Student: The target is aryl-sulfate sulfotransferase from Edwardsiella tarda. Its sequence is: MCTVFSGQNPFNYTSSARSVRICGHVTSIRLENKFWQILESLAISQNKTLGQFISKLYMEALDNNIDMKNFSSLLRCSCLIHLENRVDQVNAA

The starting minibinder is: MRKKDIKRIARIAQKIYEQNKDDPEEIEIATLFYKFAIEELIEDYFSPKEQEKLYKELDKIDEDYKNNPKISEKELLSRVTKLYNKVLNLH

Structure prediction before any mutation:
């Protein structure tokens, strides 16, 4: 039996580049597709578009003097902090 | 990235897995964060020659998962976690 179409889904582990409007400028960001999904969920939870949410994080990064080549790592850390807070809230309930 | 911050990434990944052992999507998240931690260790604490060898080990895990449908999400996480601990102890 051929298993090429089995239930494994590697798409979430692969990276996609997306064009995002950040503070009036379009920029391209490459990030794993699962992290894009988490960022979209975070933006929705804050009643923001993805672009508005990323622009907020970008402005915070500028205040901390982080250049653009580290921005993907900043986005991953933003997902991590959110998930850490979720984990901690479950324990506190 | 400081090593203590990298260890925090791995610790959170482990907590996500431990709280959600039967949820494949949460196992995926844990795997992605362990891979992030491995990559930060490789980039910041190893020579370019060592980096090449370690990235090949990570790529092998990914290739095996892609090519072998019998490798579950839990098994993938296990292999990635083992590599993380190996890389952490090498430096």
């Amino acid at each position: 039996m051929c298993t090429v179409f089995s239930g494994q889904n590697p798409f979430n582990y692969t990276s996609s580049a997306r064009s995002v409007r950040i503070c009036g400028h379009v920029t391209s960001i490459r990030l794993e597709n699962k992290f894009w999904q988490i960022l979209e969920s975070l933006a929705i939870s804050q009643n923001k578009t993805l672009g508005q949410f990323i622009s907020k994080l970008y402005m915070e990064a500028l205040d901390n003097n982080i250049d653009m080549k580290n921005f993907s790592s900043l986005l991953r850390c933003s997902c991590l902090i959110h998930l850490e807070n979720r984990v901690d809230q479950v324990n506190a309930a | 990235m400081r090593k203590k911050d990298i260890k925090r990434i791995a610790r959170i990944a482990q907590k996500i897995y431990e709280q959600n052992k039967d949820d494949p999507e949460e196992i995926e998240i844990a795997t992605l964060f362990y891979k992030f931690a491995i990559e930060e260790l490789i980039e910041d604490y190893f020579s370019p020659k060592e980096q090449e060898k370690l990235y090949k080990e990570l790529d092998k895990i990914d290739e095996d998962y892609k090519n072998n449908p019998k490798i579950s999400e839990k098994e993938l996480l296990s292999r990635v976690t083992k590599l993380y601990n190996k890389v952490l102890n090498l430096h």

Where does it sit?

Tutor: On a largely helical surface, with a hydrophobic patch around target F35, L80 and L83, charged residues nearby, and Y13 to one side. All structures and binding outcomes here are computed, and none is measured. Each mutant is made from, and compared with, the best design so far, called the template.

Student: Compared with the template, does E73A improve binding?

Tutor: No, predicted binding is on a par. Binder E73 loses its hydrogen bond to target Y13, but binder D62 forms one instead, which may compensate. The template stays.

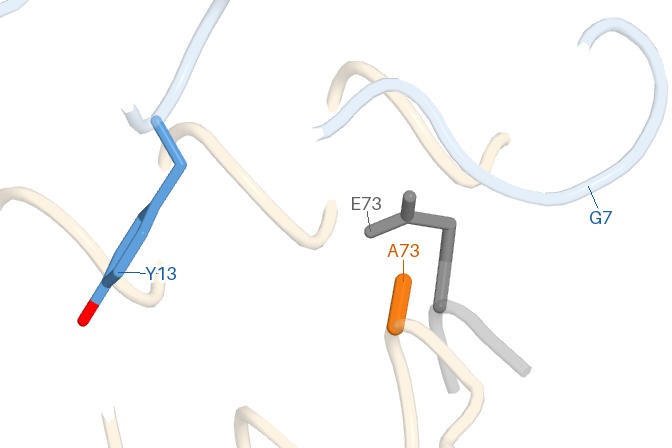
E73A beside target G7 and Y13, with the old side chain gray, the new one orange and target residues blue. In every panel, a dashed line is a polar contact in that particular model; the text goes by what most predictions agree on, which may be fewer bonds.

Student: Would R8K make the binder better?

Tutor: Probably not; it looks unchanged in the prediction. Either positive side chain in helix 1 forms a salt bridge with target E84. We keep R8.

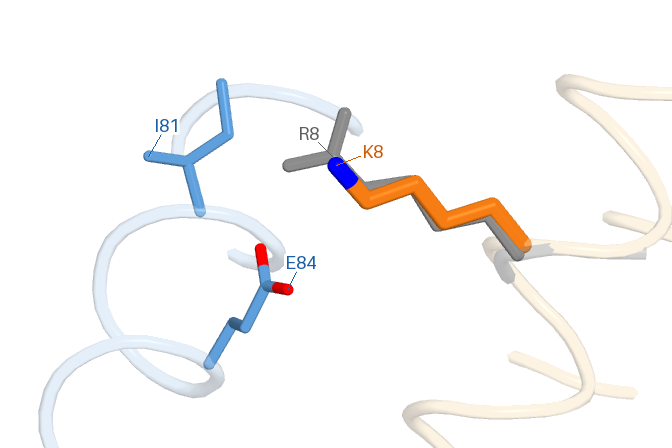
R8K with target I81 and E84.

Student: So if I introduce E28W/I29Y/Y65Q, does binding go down?

Tutor: Yes, it is predicted to drop. In the template, binder E28 touches target N12 and Y13, I29 rests on target K34, and Y65 lies against target Q8 and Y13. The mutant cannot be placed reliably. Two new rings in helix 2 might crowd the interface, but no single mutation can be blamed.

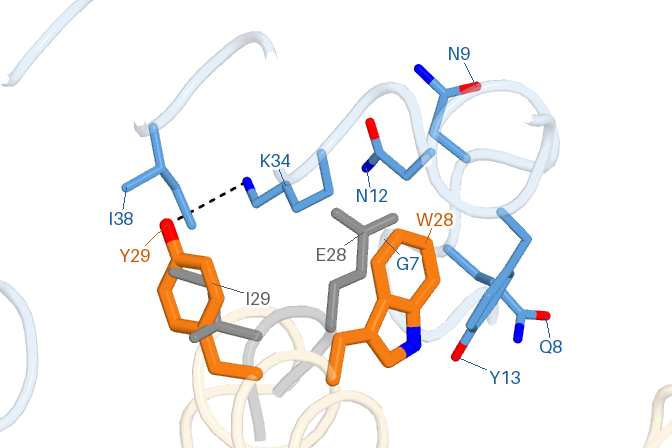
E28W and I29Y near target Q8, N12, Y13, K34 and I38.

Student: Suppose K3L were present. Would this be a poorer binder?

Tutor: No, it is modelled as about as good as before. Neither side chain at this early helix 1 position keeps contact with the target, so the leucine has little to offer and is not adopted.

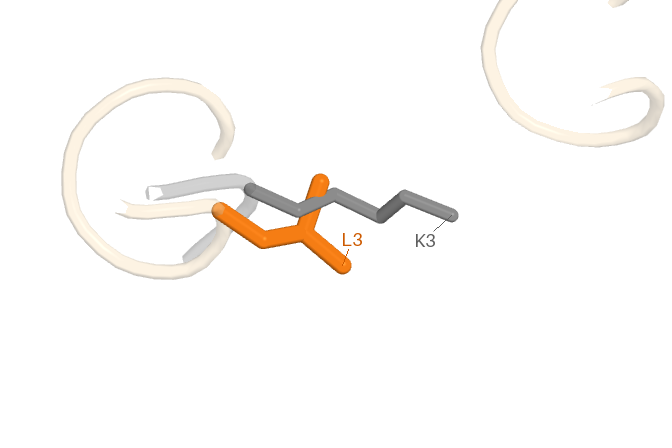
K3L, with no target residue close enough to draw.

Student: True or false: E28F changes binding very little.

Tutor: False; predicted binding deteriorates, and the binder's placement becomes uncertain. Phenylalanine cannot reproduce the glutamate's hydrogen bond to target N12, and it adds bulk beside target Y13. Together with the mutant containing E28W, this suggests that large rings fit poorly here.

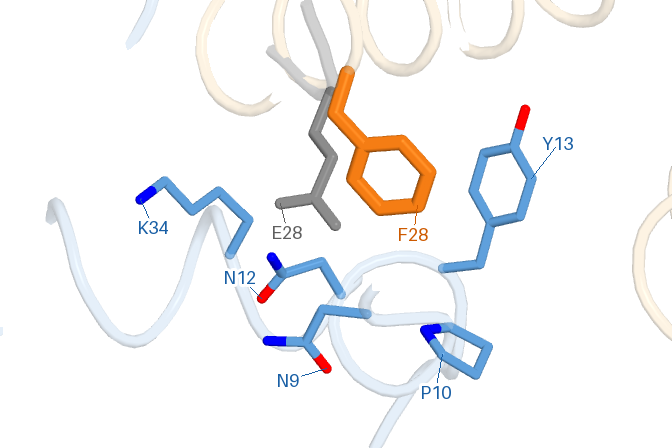
E28F among target N9, P10, N12, Y13 and K34.

Student: Does I16Y/Y65L/P69N bind better than the template?

Tutor: No, computed binding is on a par. Binder Y16 keeps the contact with target L83, reaches target V87 and hydrogen-bonds to target R86. Binder L65 still touches target Y13 but loses target Q8, while loop position 69 contributes little either way. Gains and losses may cancel, and the template stays.

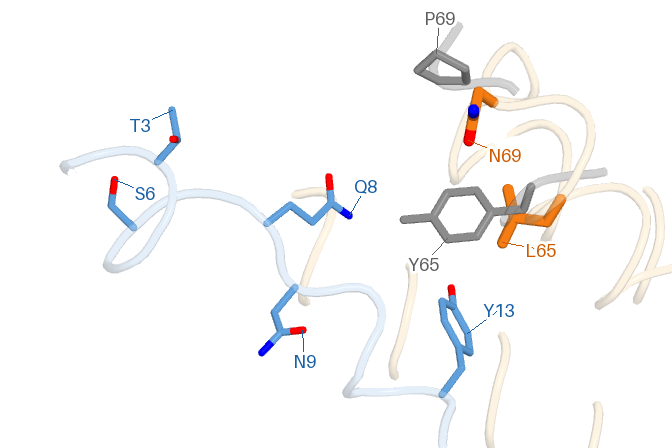
Y65L and P69N near target S6, Q8, N9 and Y13.

Student: Would L32F/E40D/E73H make the binder better?

Tutor: Probably not; the prediction looks worse and offers no dependable arrangement. In the template, L32 nestles among target Y13, E32, K34 and F35, E40 only grazes target S73, and E73 hydrogen-bonds to target Y13. Crowding at binder position 32 is plausible, though it is not tested alone.

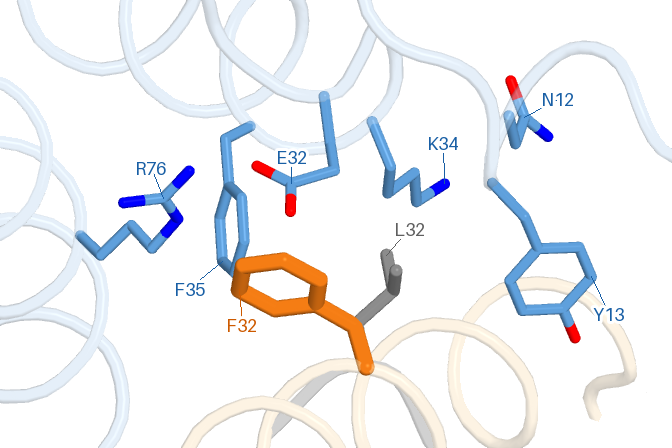
L32F laid onto the template's pose, with target Y13, E32, K34 and F35.

Student: So if I introduce F33L, does binding go down?

Tutor: No, it is predicted to go up a great deal. Binder F33, in helix 2, lies against target F35, C79, L80 and L83, and leucine keeps all of these except C79. The smaller, flexible side chain may let the helix settle better, and binder I16 now reaches target V87. Some contacts with target Q8 and N12 disappear, so contacts alone do not explain the size of the gain. This mutant becomes the template.

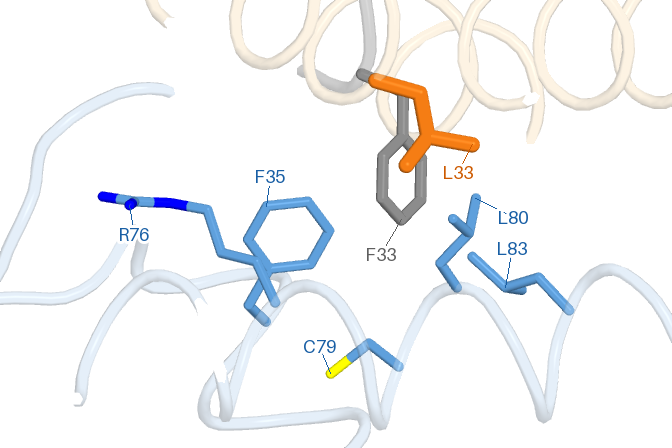
F33L with target F35, R76, C79, L80 and L83.

Student: Suppose R8A/I12V/L32Y were present. Would the binder be poorer?

Tutor: Yes, it is expected to be far poorer, with no trustworthy placement. Alanine cannot form the salt bridge with target E84, valine shortens a side chain touching target L80, L83 and E84, and tyrosine enlarges the closely surrounded binder position 32. Their effects cannot be separated here.

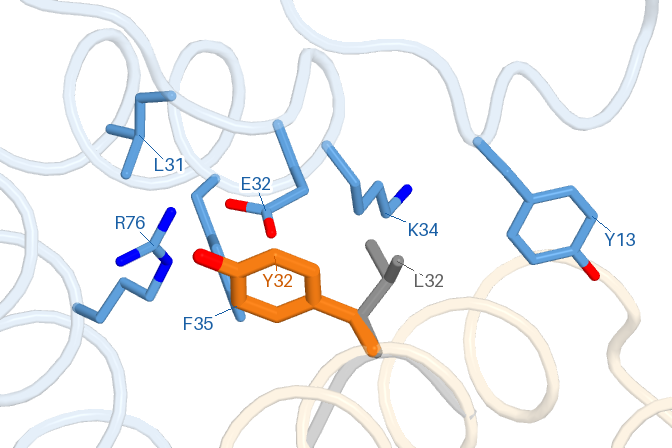
L32Y laid onto the template's pose, near target Y13, E32, K34 and F35.

Student: True or false: I12K changes binding very little.

Tutor: False; modelled binding deteriorates sharply, and no convincing complex emerges. Binder I12 presses against target L80, L83 and E84. Although E84 is acidic, burying a charge against the leucines probably costs more than a salt bridge could repay.

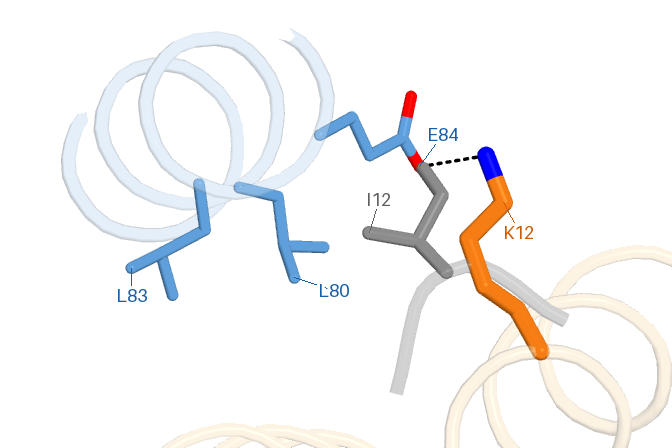
I12K facing target L80, L83 and E84.

Student: Does I12W improve on the template?

Tutor: No, predicted binding declines steeply, again without a reliable pose. Tryptophan is hydrophobic but probably too large for the space isoleucine fills against target L80 and L83. Size seems to matter here as well as polarity.

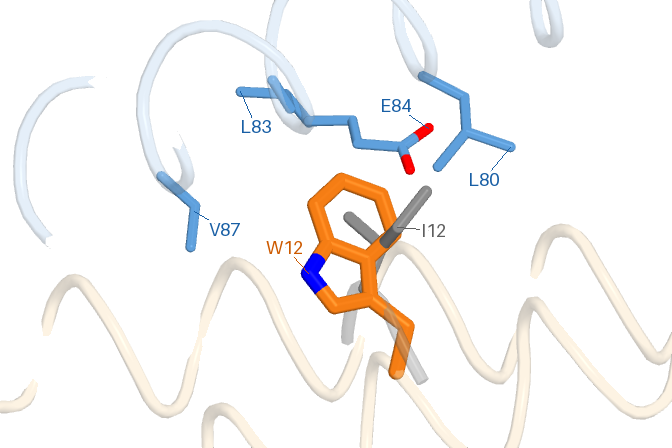
I12W with target L80, L83, E84 and V87.

Student: Would L76Y make the binder better?

Tutor: Probably not; computed binding looks unchanged. The tyrosine in helix 4 keeps leucine's contact with target Y13 and adds target F11. However, binder Y65 trades target Y13 for F11, and binder I16 loses target L83. The contacts seem merely rearranged, so L76 stays.

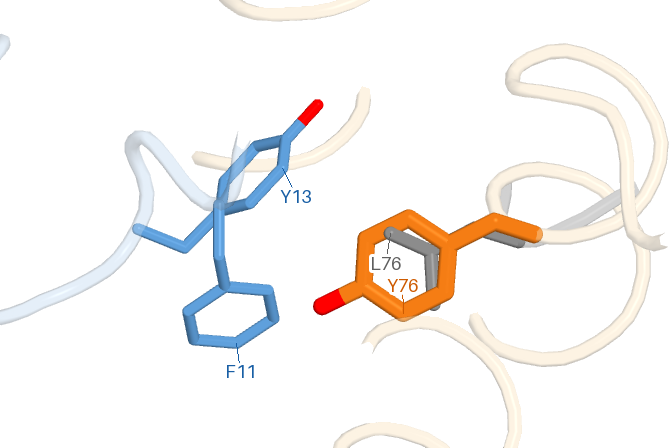
L76Y beside target F11 and Y13.

Student: So if I introduce Q19Y/E25F/L32Y, does binding go down?

Tutor: Yes, it drops heavily in the prediction, leaving the pose unresolved. The mutant replaces binder Q19, which hydrogen-bonds to target N91, and E25, which pairs with target K34. Every mutant with a ring replacing binder L32 fares worse, which casts suspicion on that change, but each carries other mutations too.

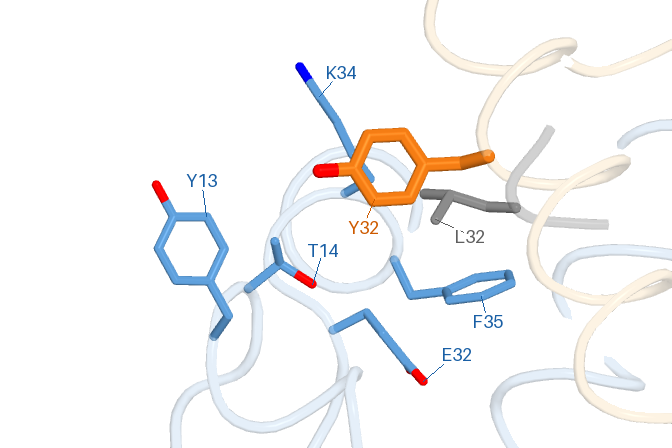
L32Y with target Y13, T14, E32, K34 and F35.

Student: Suppose E28A were present. Would that make a poorer binder?

Tutor: No, a far better one is predicted. The template's E28 lies against target Y13 and K34, having lost its hydrogen bond to target N12 with F33L. Alanine tucks against target N12 and Y13. Binder E25 gains hydrogen bonds to target N9 and N12, and binder Y65 gains a backbone hydrogen bond to target Q8. Given the results with rings here, a small side chain probably lets the surfaces meet more closely. This is the new template.

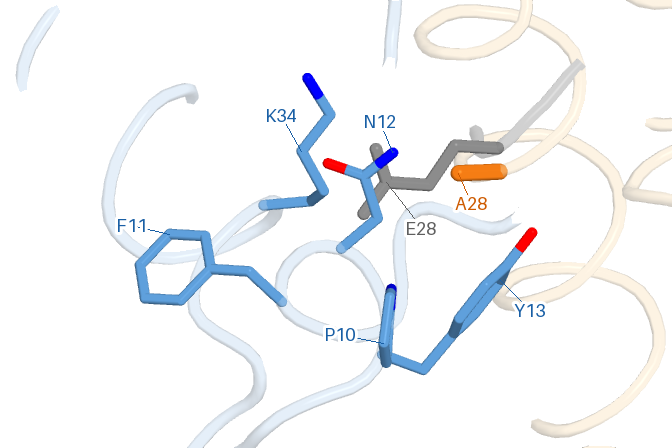
E28A among target P10, F11, N12, Y13 and K34.

Student: True or false: I29A changes binding very little.

Tutor: True, as modelled. Binder I29 rests on target K34 and L83, which alanine only brushes, and binder I12 also loses target L83. The contacts do not explain why this costs so little. The template keeps I29.

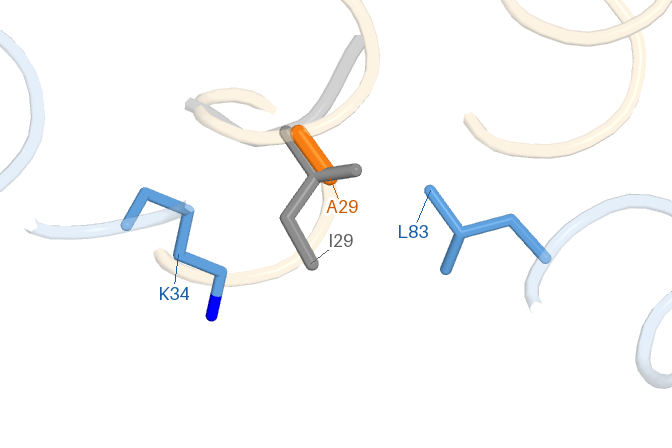
I29A with target K34 and L83.

Student: Compared with the template, does I12V/D62F/I71Y improve binding?

Tutor: Yes, predicted binding improves. Binder V12 retains isoleucine's contacts with target L80, L83 and E84. In helix 3, F62 meets target Y13, where aspartate has no steady contact, and loop residue Y71 keeps the backbone hydrogen bond to target Q8. Binder K15 and K35 gain salt bridges with target D88 and E32, respectively, while binder L33 loses target L80. The new aromatic contact may help, but the credit belongs to the set, and all three mutations are carried forward.

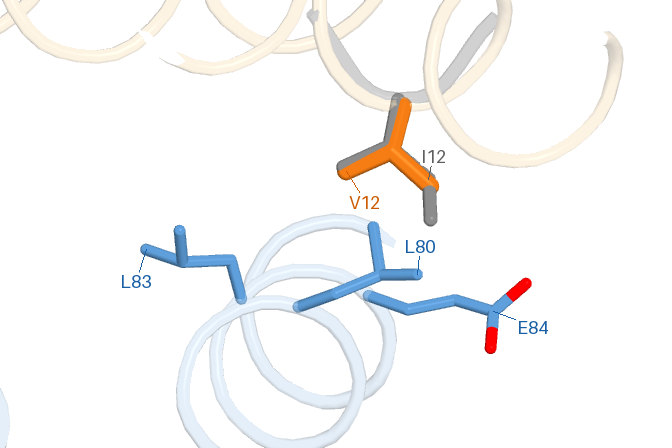
I12V facing target L80, L83 and E84.

Student: Which design is best overall?

Tutor: The one carrying I12V/E28A/F33L/D62F/I71Y, predicted to bind far better than the start: MRKKDIKRIARVAQKIYEQNKDDPEEIAIATLLYKFAIEELIEDYFSPKEQEKLYKELDKIFEDYKNNPKYSEKELLSRVTKLYNKVLNLH

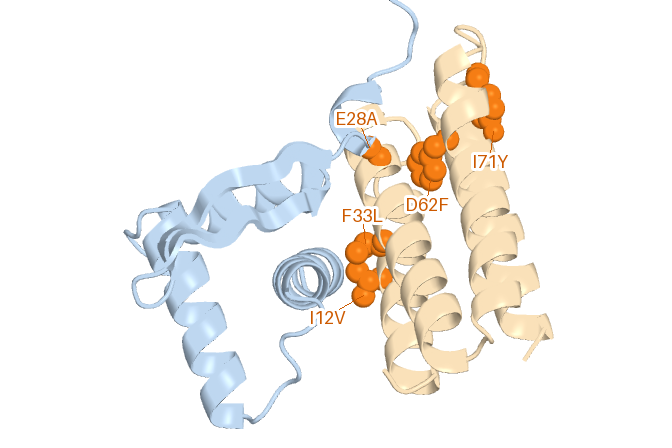
The whole final complex, with the target pale blue, the binder pale orange and side chains that differ from the start as orange spheres.

Student: What does this target want from a binder?

Tutor: The predictions favor modestly sized hydrophobic side chains against target F35, L80 and L83: leucine rather than phenylalanine at binder position 33, and valine or isoleucine at 12. Beside target N12 and Y13, they favor a small alanine at binder position 28.

In the best design, binder L32, F62, Y65 and L76 surround target Y13, and binder F36 covers target S73, R76 and C77. Binder R8, K15, E25, E26 and K35 meet opposite charges, though most of those pairings are not tested separately. Binder positions 3, 8, 29, 73 and 76 each tolerate the single mutation tried.

The predictions argue against lysine or tryptophan at binder position 12, large rings at 28 and, less certainly, rings at 32. Overall, they favor a close fit over extra bulk at the center of the interface.